# Substitutions in an antibody Fv against RNA-free ribonuclease P

The starting design is an antibody Fv with no well-defined position on its target, the RNA-free ribonuclease P of Hyperthermus butylicus. All structures and binding effects here are computed with a model rather than measured.

Target: MAEARLQRLLRVYVLDTSALTDTRLRSLLGSGSLDEAVRRFAELIASVRIAYGVEVYMPPTVYEEARRFLLSNGVTVQSFEALAAWITIKPPTRHEIRIPASIVRDYVEEVRARLARGLRVAEEHVRRAFEAGGLYAAETASREARREKLGAIIRGLRERYREATRHGMLDSVEDLDAVLLALEVRGVLVSNDEGVRRFAEALGVISIDPPKFISVLQGLLRHSKTGGVAREEAHSTS

Starting Fv: VH: EVQLLESGGGLVQPGGSLRLSCAASGFTFSDYAMSWVRQAPGKGLEWVSAISGSGGYTYYADSVKGRFTISRDNSKNTLYLQMNSLRAEDTAVYYCARHRDTYLDYYFDYWGQGTLVTVSS VL: NFMLTQPHSVSESPGKTVTISCTRSSGEIASDYVQWYQQRPGSSPTTVIYEDDQRPSGVPDRFSGSIDSSSNSASLTISGLKTEDEADYYCQSYDYDNYVVFGGGTKLTVL

A model of the two together, with the target as the first chain:
Amino acid sequence: MAEARLQRLLRVYVLDTSALTDTRLRSLLGSGSLDEAVRRFAELIASVRIAYGVEVYMPPTVYEEARRFLLSNGVTVQSFEALAAWITIKPPTRHEIRIPASIVRDYVEEVRARLARGLRVAEEHVRRAFEAGGLYAAETASREARREKLGAIIRGLRERYREATRHGMLDSVEDLDAVLLALEVRGVLVSNDEGVRRFAEALGVISIDPPKFISVLQGLLRHSKTGGVAREEAHSTS
Amino acid sequence: EVQLLESGGGLVQPGGSLRLSCAASGFTFSDYAMSWVRQAPGKGLEWVSAISGSGGYTYYADSVKGRFTISRDNSKNTLYLQMNSLRAEDTAVYYCARHRDTYLDYYFDYWGQGTLVTVSS
Amino acid sequence: NFMLTQPHSVSESPGKTVTISCTRSSGEIASDYVQWYQQRPGSSPTTVIYEDDQRPSGVPDRFSGSIDSSSNSASLTISGLKTEDEADYYCQSYDYDNYVVFGGGTKLTVL
Repeated sequence: MAEARLQRLLRVYVLDTSALTDTRLRSLLGSGSLDEAVRRFAELIASVRIAYGVEVYMPPTVYEEARRFLLSNGVTVQSFEALAAWITIKPPTRHEIRIPASIVRDYVEEVRARLARGLRVAEEHVRRAFEAGGLYAAETASREARREKLGAIIRGLRERYREATRHGMLDSVEDLDAVLLALEVRGVLVSNDEGVRRFAEALGVISIDPPKFISVLQGLLRHSKTGGVAREEAHSTS
Repeated sequence: EVQLLESGGGLVQPGGSLRLSCAASGFTFSDYAMSWVRQAPGKGLEWVSAISGSGGYTYYADSVKGRFTISRDNSKNTLYLQMNSLRAEDTAVYYCARHRDTYLDYYFDYWGQGTLVTVSS
Repeated sequence: NFMLTQPHSVSESPGKTVTISCTRSSGEIASDYVQWYQQRPGSSPTTVIYEDDQRPSGVPDRFSGSIDSSSNSASLTISGLKTEDEADYYCQSYDYDNYVVFGGGTKLTVL
């Protein structure tokens, strides 16, 4: 029972967008370009699919987001399609998936805390704008200087508001779809986003980061070259 | 009247394990996020870990990630800290602290009396 | 990750006013609320200021908190010092990743 469940977990994976956009993928796959890294990733996924039946899933929403990102950053259509050929694109069955009420309650509490912090950021930047306006009135500043100062305050507000309200939190429908799909197919979620992984793990979904995912797949291929049995017996006897 | 009572402290060798408990009373326990905060002898306060009211979300200081596990049993009004792979620098008085609101805002309005953990070879 | 820096010790005479500073090393002090805790020898901490400048019920109005964005610091001010105010004082804040940060603590001596 435990071994069969572990083997299932090693055979089904769901990718979020971060799994394809992680900047460490080029070095982990020994590639000089993102395009080459995508091709090597496709080969890795294909190889473990053929050798072990490892399934890699992606929701359509994540697929579209990843496609836009990769093509905009120098990945050829050919390389992307080679990768996509080995990934199963499947929407989560959202209307049939159930989430425990306590988890939804915890998520609502986190959202409220982050909104309160965001309001404080806004209040402080209003205070800064008021103080800056007073200084410019007292010191005959140019119209251009006043506009530049206001622009800086607004950019600071936007940056810190995003940090206070969104950093480390599940905050997009694409990320939610990846978690829901992983729950539905009982797969391992592959993501480098701490908020996405935290939400997934609260639902009982196992998650790993993209470097660990690549390491696991590479380890499976080394295992297949040795016939598999020797490595498994060593772990079982320890 | 809110009361928080820590227990489970003691002497343990490096590499050992210990489980702390905090018994809560005088409030609806499941409506409040909870934290562990520690204080090494003669030193300042250091936050260790936090847990949401339901127990679904947990947070850890970098110094304890992977070694400590915070948990709660809302049916027993009890907060726990499982400490594994203990090191000498984990020697401290451990306080259980209640967050003021149902949010994970980090204002601690009530503190327990603390329980001493000593890790020595 | 940021640090909160407090003076190691301060001292002042009964009846006088003391100010304890708390300087944030990175990011802005005003972005996240600051709390102040009092810890008497042998006791657990208790809150004297929350949300920068608010007093819990039962805390005398001679305790006050403030924020100074220009020096990136918070301050605890205790006026009309009494001998029972002799304690360690900690500032505390948090960052956007929900990590809690305490200052190093300040020992207040009332002479």

Numbering is sequential along each chain. Antibody residues are labelled VH or VL, and unprefixed residues belong to the target.

## VH S54F

This substitution replaces a small CDR-H2 serine, which has no assignable partner, with an aromatic ring. The variant ranks as poorly as the start and is dropped. The Fv remains unplaced, so no contacts can explain the result.

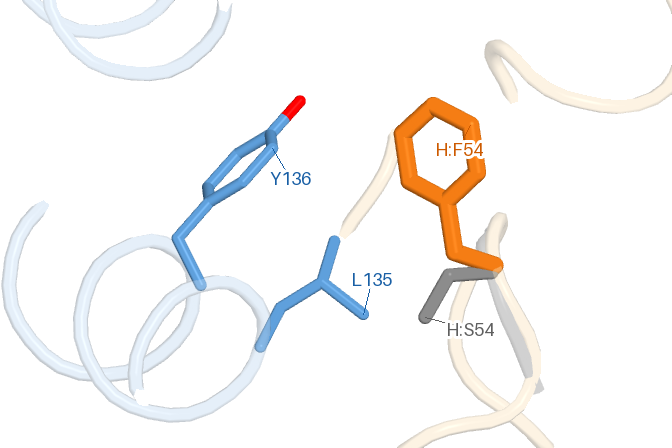
VH S54F near target L135 and Y136, with the old binder laid onto the new pose (old side chain gray, new orange, target blue). In every panel, a dashed line is a polar contact in that particular model; only those that persist from model to model count as bonds in the text.

## VH Y57F

VH Y57, also in CDR-H2 and without reliable contacts, loses its hydroxyl. The ranking is unchanged, and tyrosine stays. With the placement still uncertain, this says little about the hydroxyl's value.

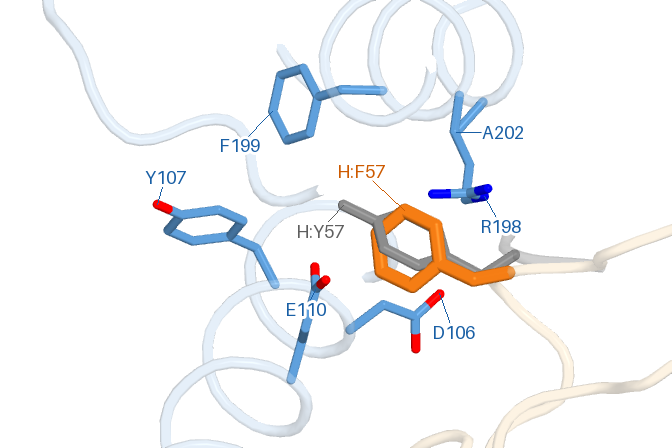
VH Y57F with target D106, Y107, R198 and F199.

## VL D97S

Serine replaces a CDR-L3 aspartate with no established partner. This variant ranks no higher either and is set aside. Removing that charge alone does not settle the Fv.

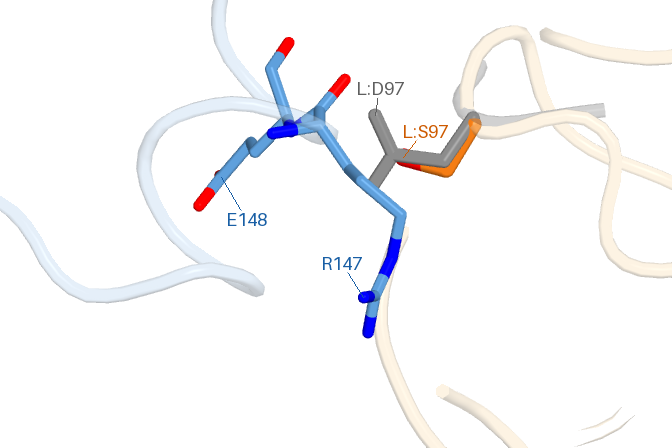
VL D97S near target R147 and E148, with the old binder superimposed on the new pose.

## VH S52K, VL E28D and VL N98D

These substitutions add a positive charge to CDR-H2, shorten an acid in CDR-L1 and add an acid to CDR-L3, all at positions without defined contacts. The prediction stays equally poor. No dependable pose emerges, so the start remains the working design.

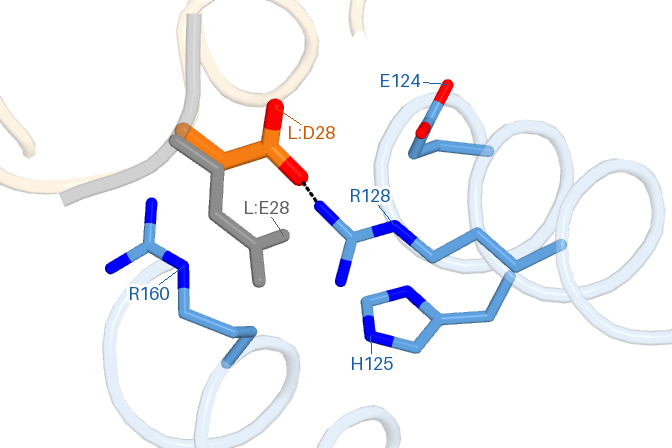
VL E28D with target E124, H125, R128 and R160.

## VH S52K, VL G27K and VL S31D

The same VH lysine now accompanies new charges at a glycine and a serine in CDR-L1. None of the old residues has a known partner. The modelled interaction gets much stronger, and this becomes the working design.

The Fv now sits on a largely helical, highly charged surface. VH K52 packs against D106, and VL K27 forms a salt bridge with E163. VL D31 pairs with R160, rests on V121 and hydrogen-bonds through its backbone to R120. Complementary charges plausibly fix the orientation, though no single substitution can take the credit.

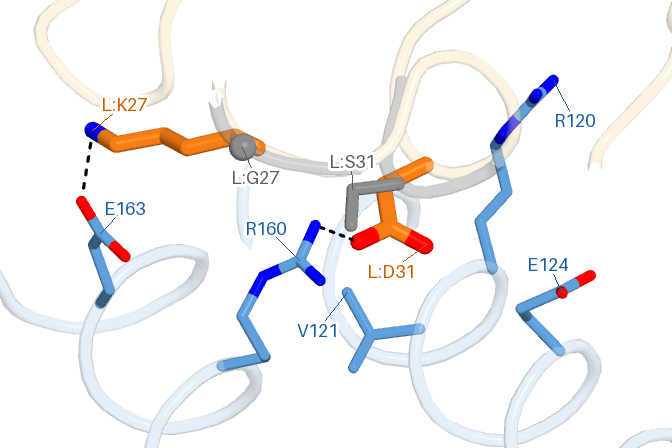
VL S31D and VL G27K with target R120, V121, R160 and E163.

## VL E28D

VL E28 in CDR-L1 forms salt bridges with R128 and R160 while lying near the like-charged E124. Shortening it by one methylene makes predicted affinity decrease sharply, so glutamate stays. The Fv loses its defined pose, which suggests that this arrangement depends on glutamate's reach to the arginines.

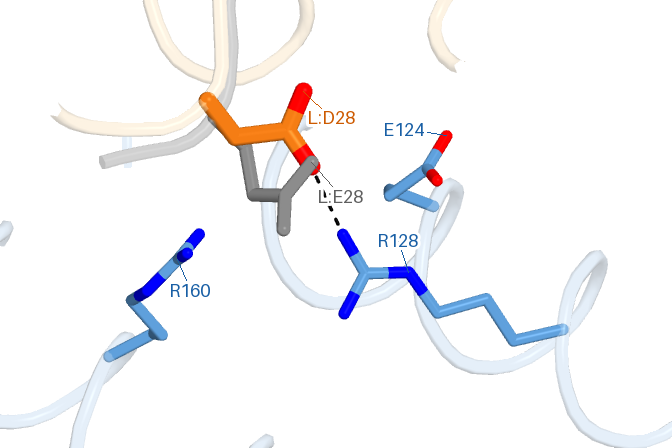
VL E28D with target E124, R128 and R160.

## VL D97S and VL N98D

In CDR-L3, VL D97 packs against and hydrogen-bonds to H167, while VL N98 only brushes E110 and R114. Replacing both is predicted to be harmless but brings no gain, and neither substitution is kept.

VL S97 retains little contact with H167, and VL D98 pairs with R198 but approaches the acidic E110. CDR-H3 gains contacts as CDR-H2 loses some, so the effects may cancel.

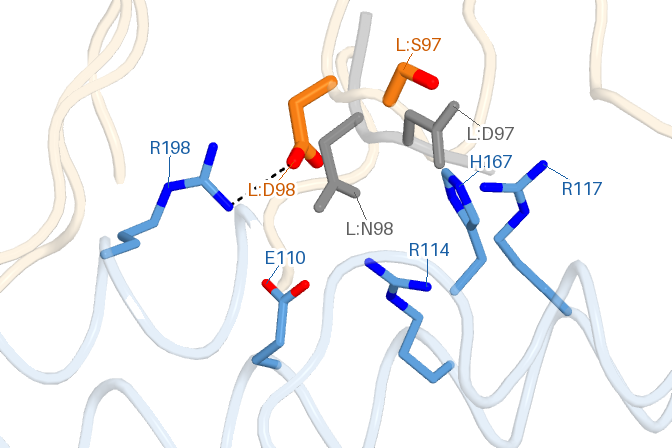
VL N98D and VL D97S with target E110, R114, H167 and R198.

## VH L104R

Arginine replaces a CDR-H3 leucine that has no lasting contact with the target. The variant is predicted to bind more tightly and becomes the working design.

The arginine finds no consistent partner either, so direct contacts do not explain the gain. Elsewhere, VH K52 now packs against E110, VH S54 hydrogen-bonds to R105 and the VH G56 backbone bonds to D106. VL E28 loses both its closeness to E124 and its packing on R160, and VH T102 loses a bond to E109. An indirect adjustment of the pose seems likely.

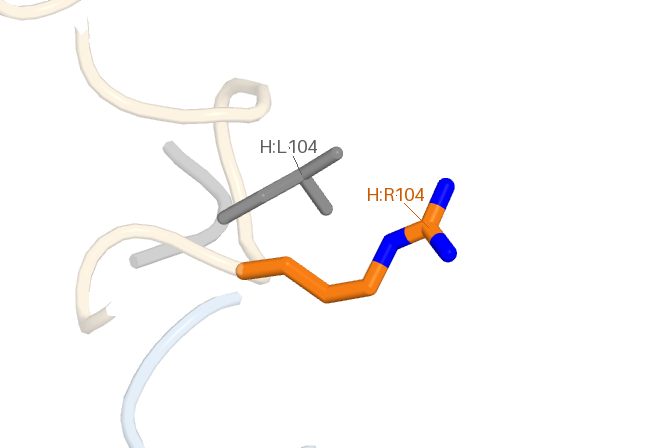
VH L104R, with no target residue near enough to draw.

## VH T58Y and VL Y96N

VH T58 in CDR-H2 grazes R198, while the VL Y96 ring in CDR-L3 lies against E163 and H167. With the first enlarged and the second reduced, the variant ranks lower and is discarded.

VH Y58 makes a backbone hydrogen bond to R198. VL N96 packs against R114 and bonds to R117 and the backbone of E163 and A164. These polar contacts may not repay the lost aromatic packing, although either substitution could be responsible.

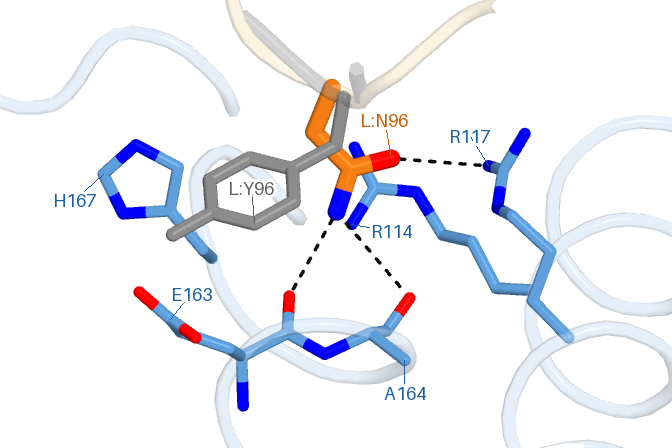
VL Y96N with target R114, R117, E163, A164 and H167.

## VH Y103V

VH Y103 in CDR-H3 rests on R112 and A116. Valine leaves predicted affinity about the same and is not adopted. It still packs against R112 and adds a backbone-to-backbone hydrogen bond with A113, while other contacts shift both ways. The ring appears dispensable here.

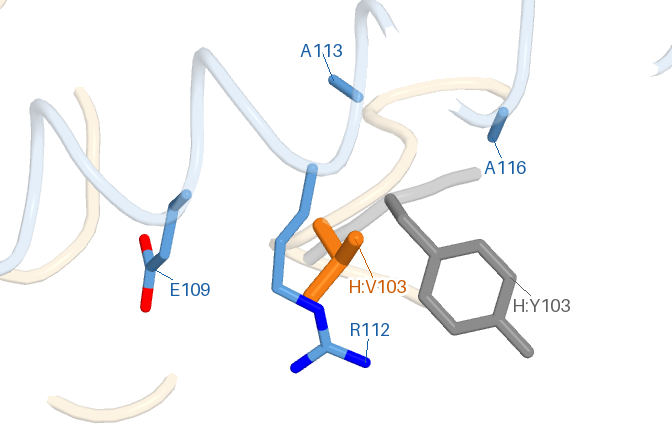
VH Y103V with target E109, R112, A113 and A116.

## VL D32N, VL D53N and VL N98D

Two acids become amides, and an amide becomes an acid. VL D32 in CDR-L1 forms a salt bridge with R160, whereas VL D53 in CDR-L2 and VL N98 have no persistent partners. The modelled interaction gets much weaker, and all three are dropped.

VL N32 loses the bridge and only skims R117 and R120, while VL N53 stays unengaged. VL D98 pairs with R114 and R117 but again sits near E110. Since VL N98D was tolerated in an earlier combination, the lost R160 bridge is a reasonable suspect, though it is not isolated.

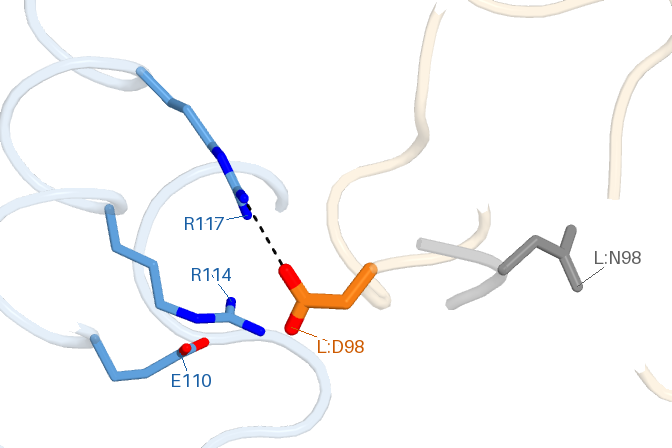
VL N98D with target E110, R114 and R117, with the old binder overlaid on the new pose.

## VH D101E and VL E28D

This variant lengthens a CDR-H3 acid with no regular target contact and shortens VL E28, which now pairs only with R128. It is predicted to be probably harmful, so the working design stands.

VH E101 remains unengaged, and VL D28 keeps the R128 bridge, leaving no clear local cause. Any cost may lie elsewhere, as VL K27 loses its bridge to E163 and VH S54 its bond to R105.

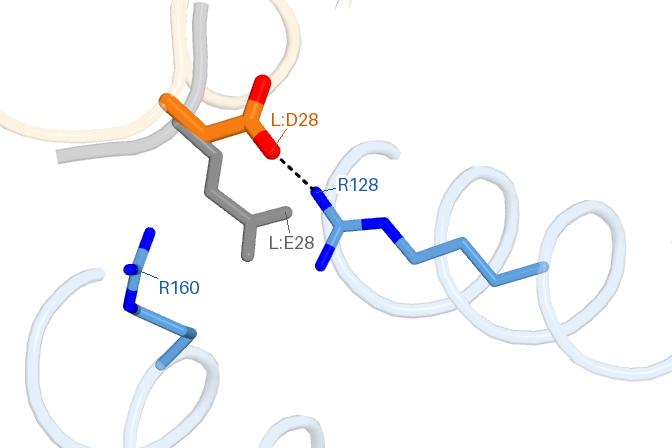
VL E28D with target R128 and R160.

## VH G53S, VH T58K and VL D97S

All three old residues make only glancing contacts: VH G53 with D106 and E109, VH T58 with R198, and VL D97 with H167. Predicted affinity increases, and all three substitutions enter the working design.

VH S53 hydrogen-bonds to R105 and E109, also engaging E109 through its backbone. VH K58 makes a backbone bond to R198. VL S97 touches the target only lightly, while its neighbour VL N98 gains a bond to R117. The added CDR-H2 hydroxyl is an appealing explanation, since it can bond to both acidic and basic groups, but it is never tested alone.

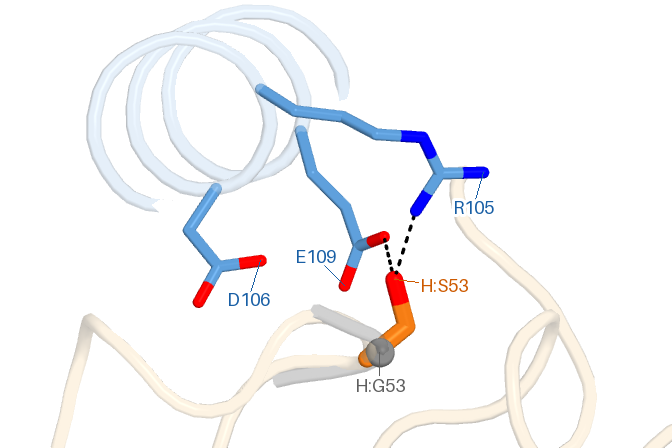
VH G53S with target R105, D106 and E109.

## VH Y57W

VH Y57 now lies against D106, Y107, R198, F199 and A202, with a backbone bond to D106. With the larger tryptophan, the modelled interaction probably gets weaker, and tyrosine is retained.

VH W57 keeps those contacts and adds packing and a hydrogen bond at I103, but VH Y59 no longer packs against R198. The extra bulk may disturb its neighbour.

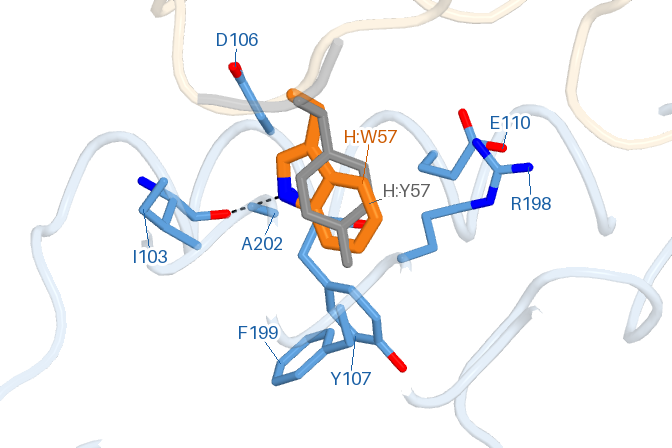
VH Y57W with target I103, D106, Y107, R198, F199 and A202.

## The final design and what the target wants

The best design carries VH S52K, G53S, T58K and L104R, plus VL G27K, S31D and D97S. It ranks far higher than the start, and its interface is predicted with moderate confidence.

Final Fv: VH: EVQLLESGGGLVQPGGSLRLSCAASGFTFSDYAMSWVRQAPGKGLEWVSAIKSSGGYKYYADSVKGRFTISRDNSKNTLYLQMNSLRAEDTAVYYCARHRDTYRDYYFDYWGQGTLVTVSS VL: NFMLTQPHSVSESPGKTVTISCTRSSKEIADDYVQWYQQRPGSSPTTVIYEDDQRPSGVPDRFSGSIDSSSNSASLTISGLKTEDEADYYCQSYDYSNYVVFGGGTKLTVL

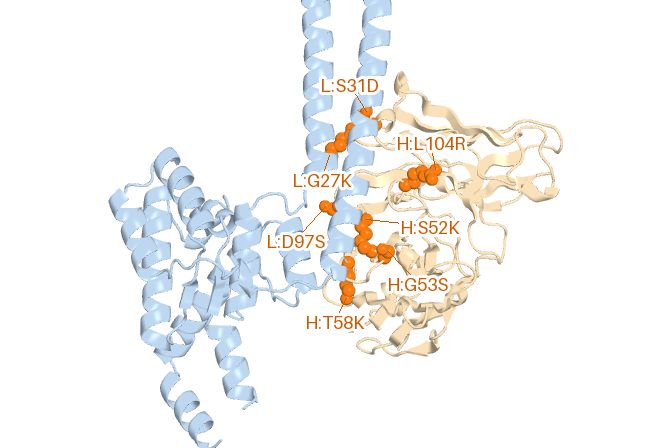
The final complex, with the target pale blue, the binder pale orange and the substituted side chains as orange spheres.

In CDR-H2, the predictions favor small polar residues flanked by charged and aromatic ones. VH S53 and S54 and the backbone of VH G55 and G56 hydrogen-bond across R105, D106 and E109. VH K52 pairs with E110, VH Y57 covers the patch around Y107 and F199, and VH Y59 lies against E110 and R198.

On the VL side, they favor matched charges: lysine at VL 27 for E163, aspartates at VL 31 and 32 for the R128 and R160 patch, and VL D52 for R120. Glutamate is preferred at VL 28, and VL Y96 supplies packing against E163 and H167.

In CDR-H3, VH D105 pairs with R117, VH 103 accepts tyrosine or valine against R112, and arginine at VH 104 appears to help indirectly.

The predictions argue against shortening VL E28 and, more tentatively, against enlarging VH Y57. Neutralizing VL D32 or removing the VL Y96 ring also looks risky, though both are seen only in combination with other substitutions.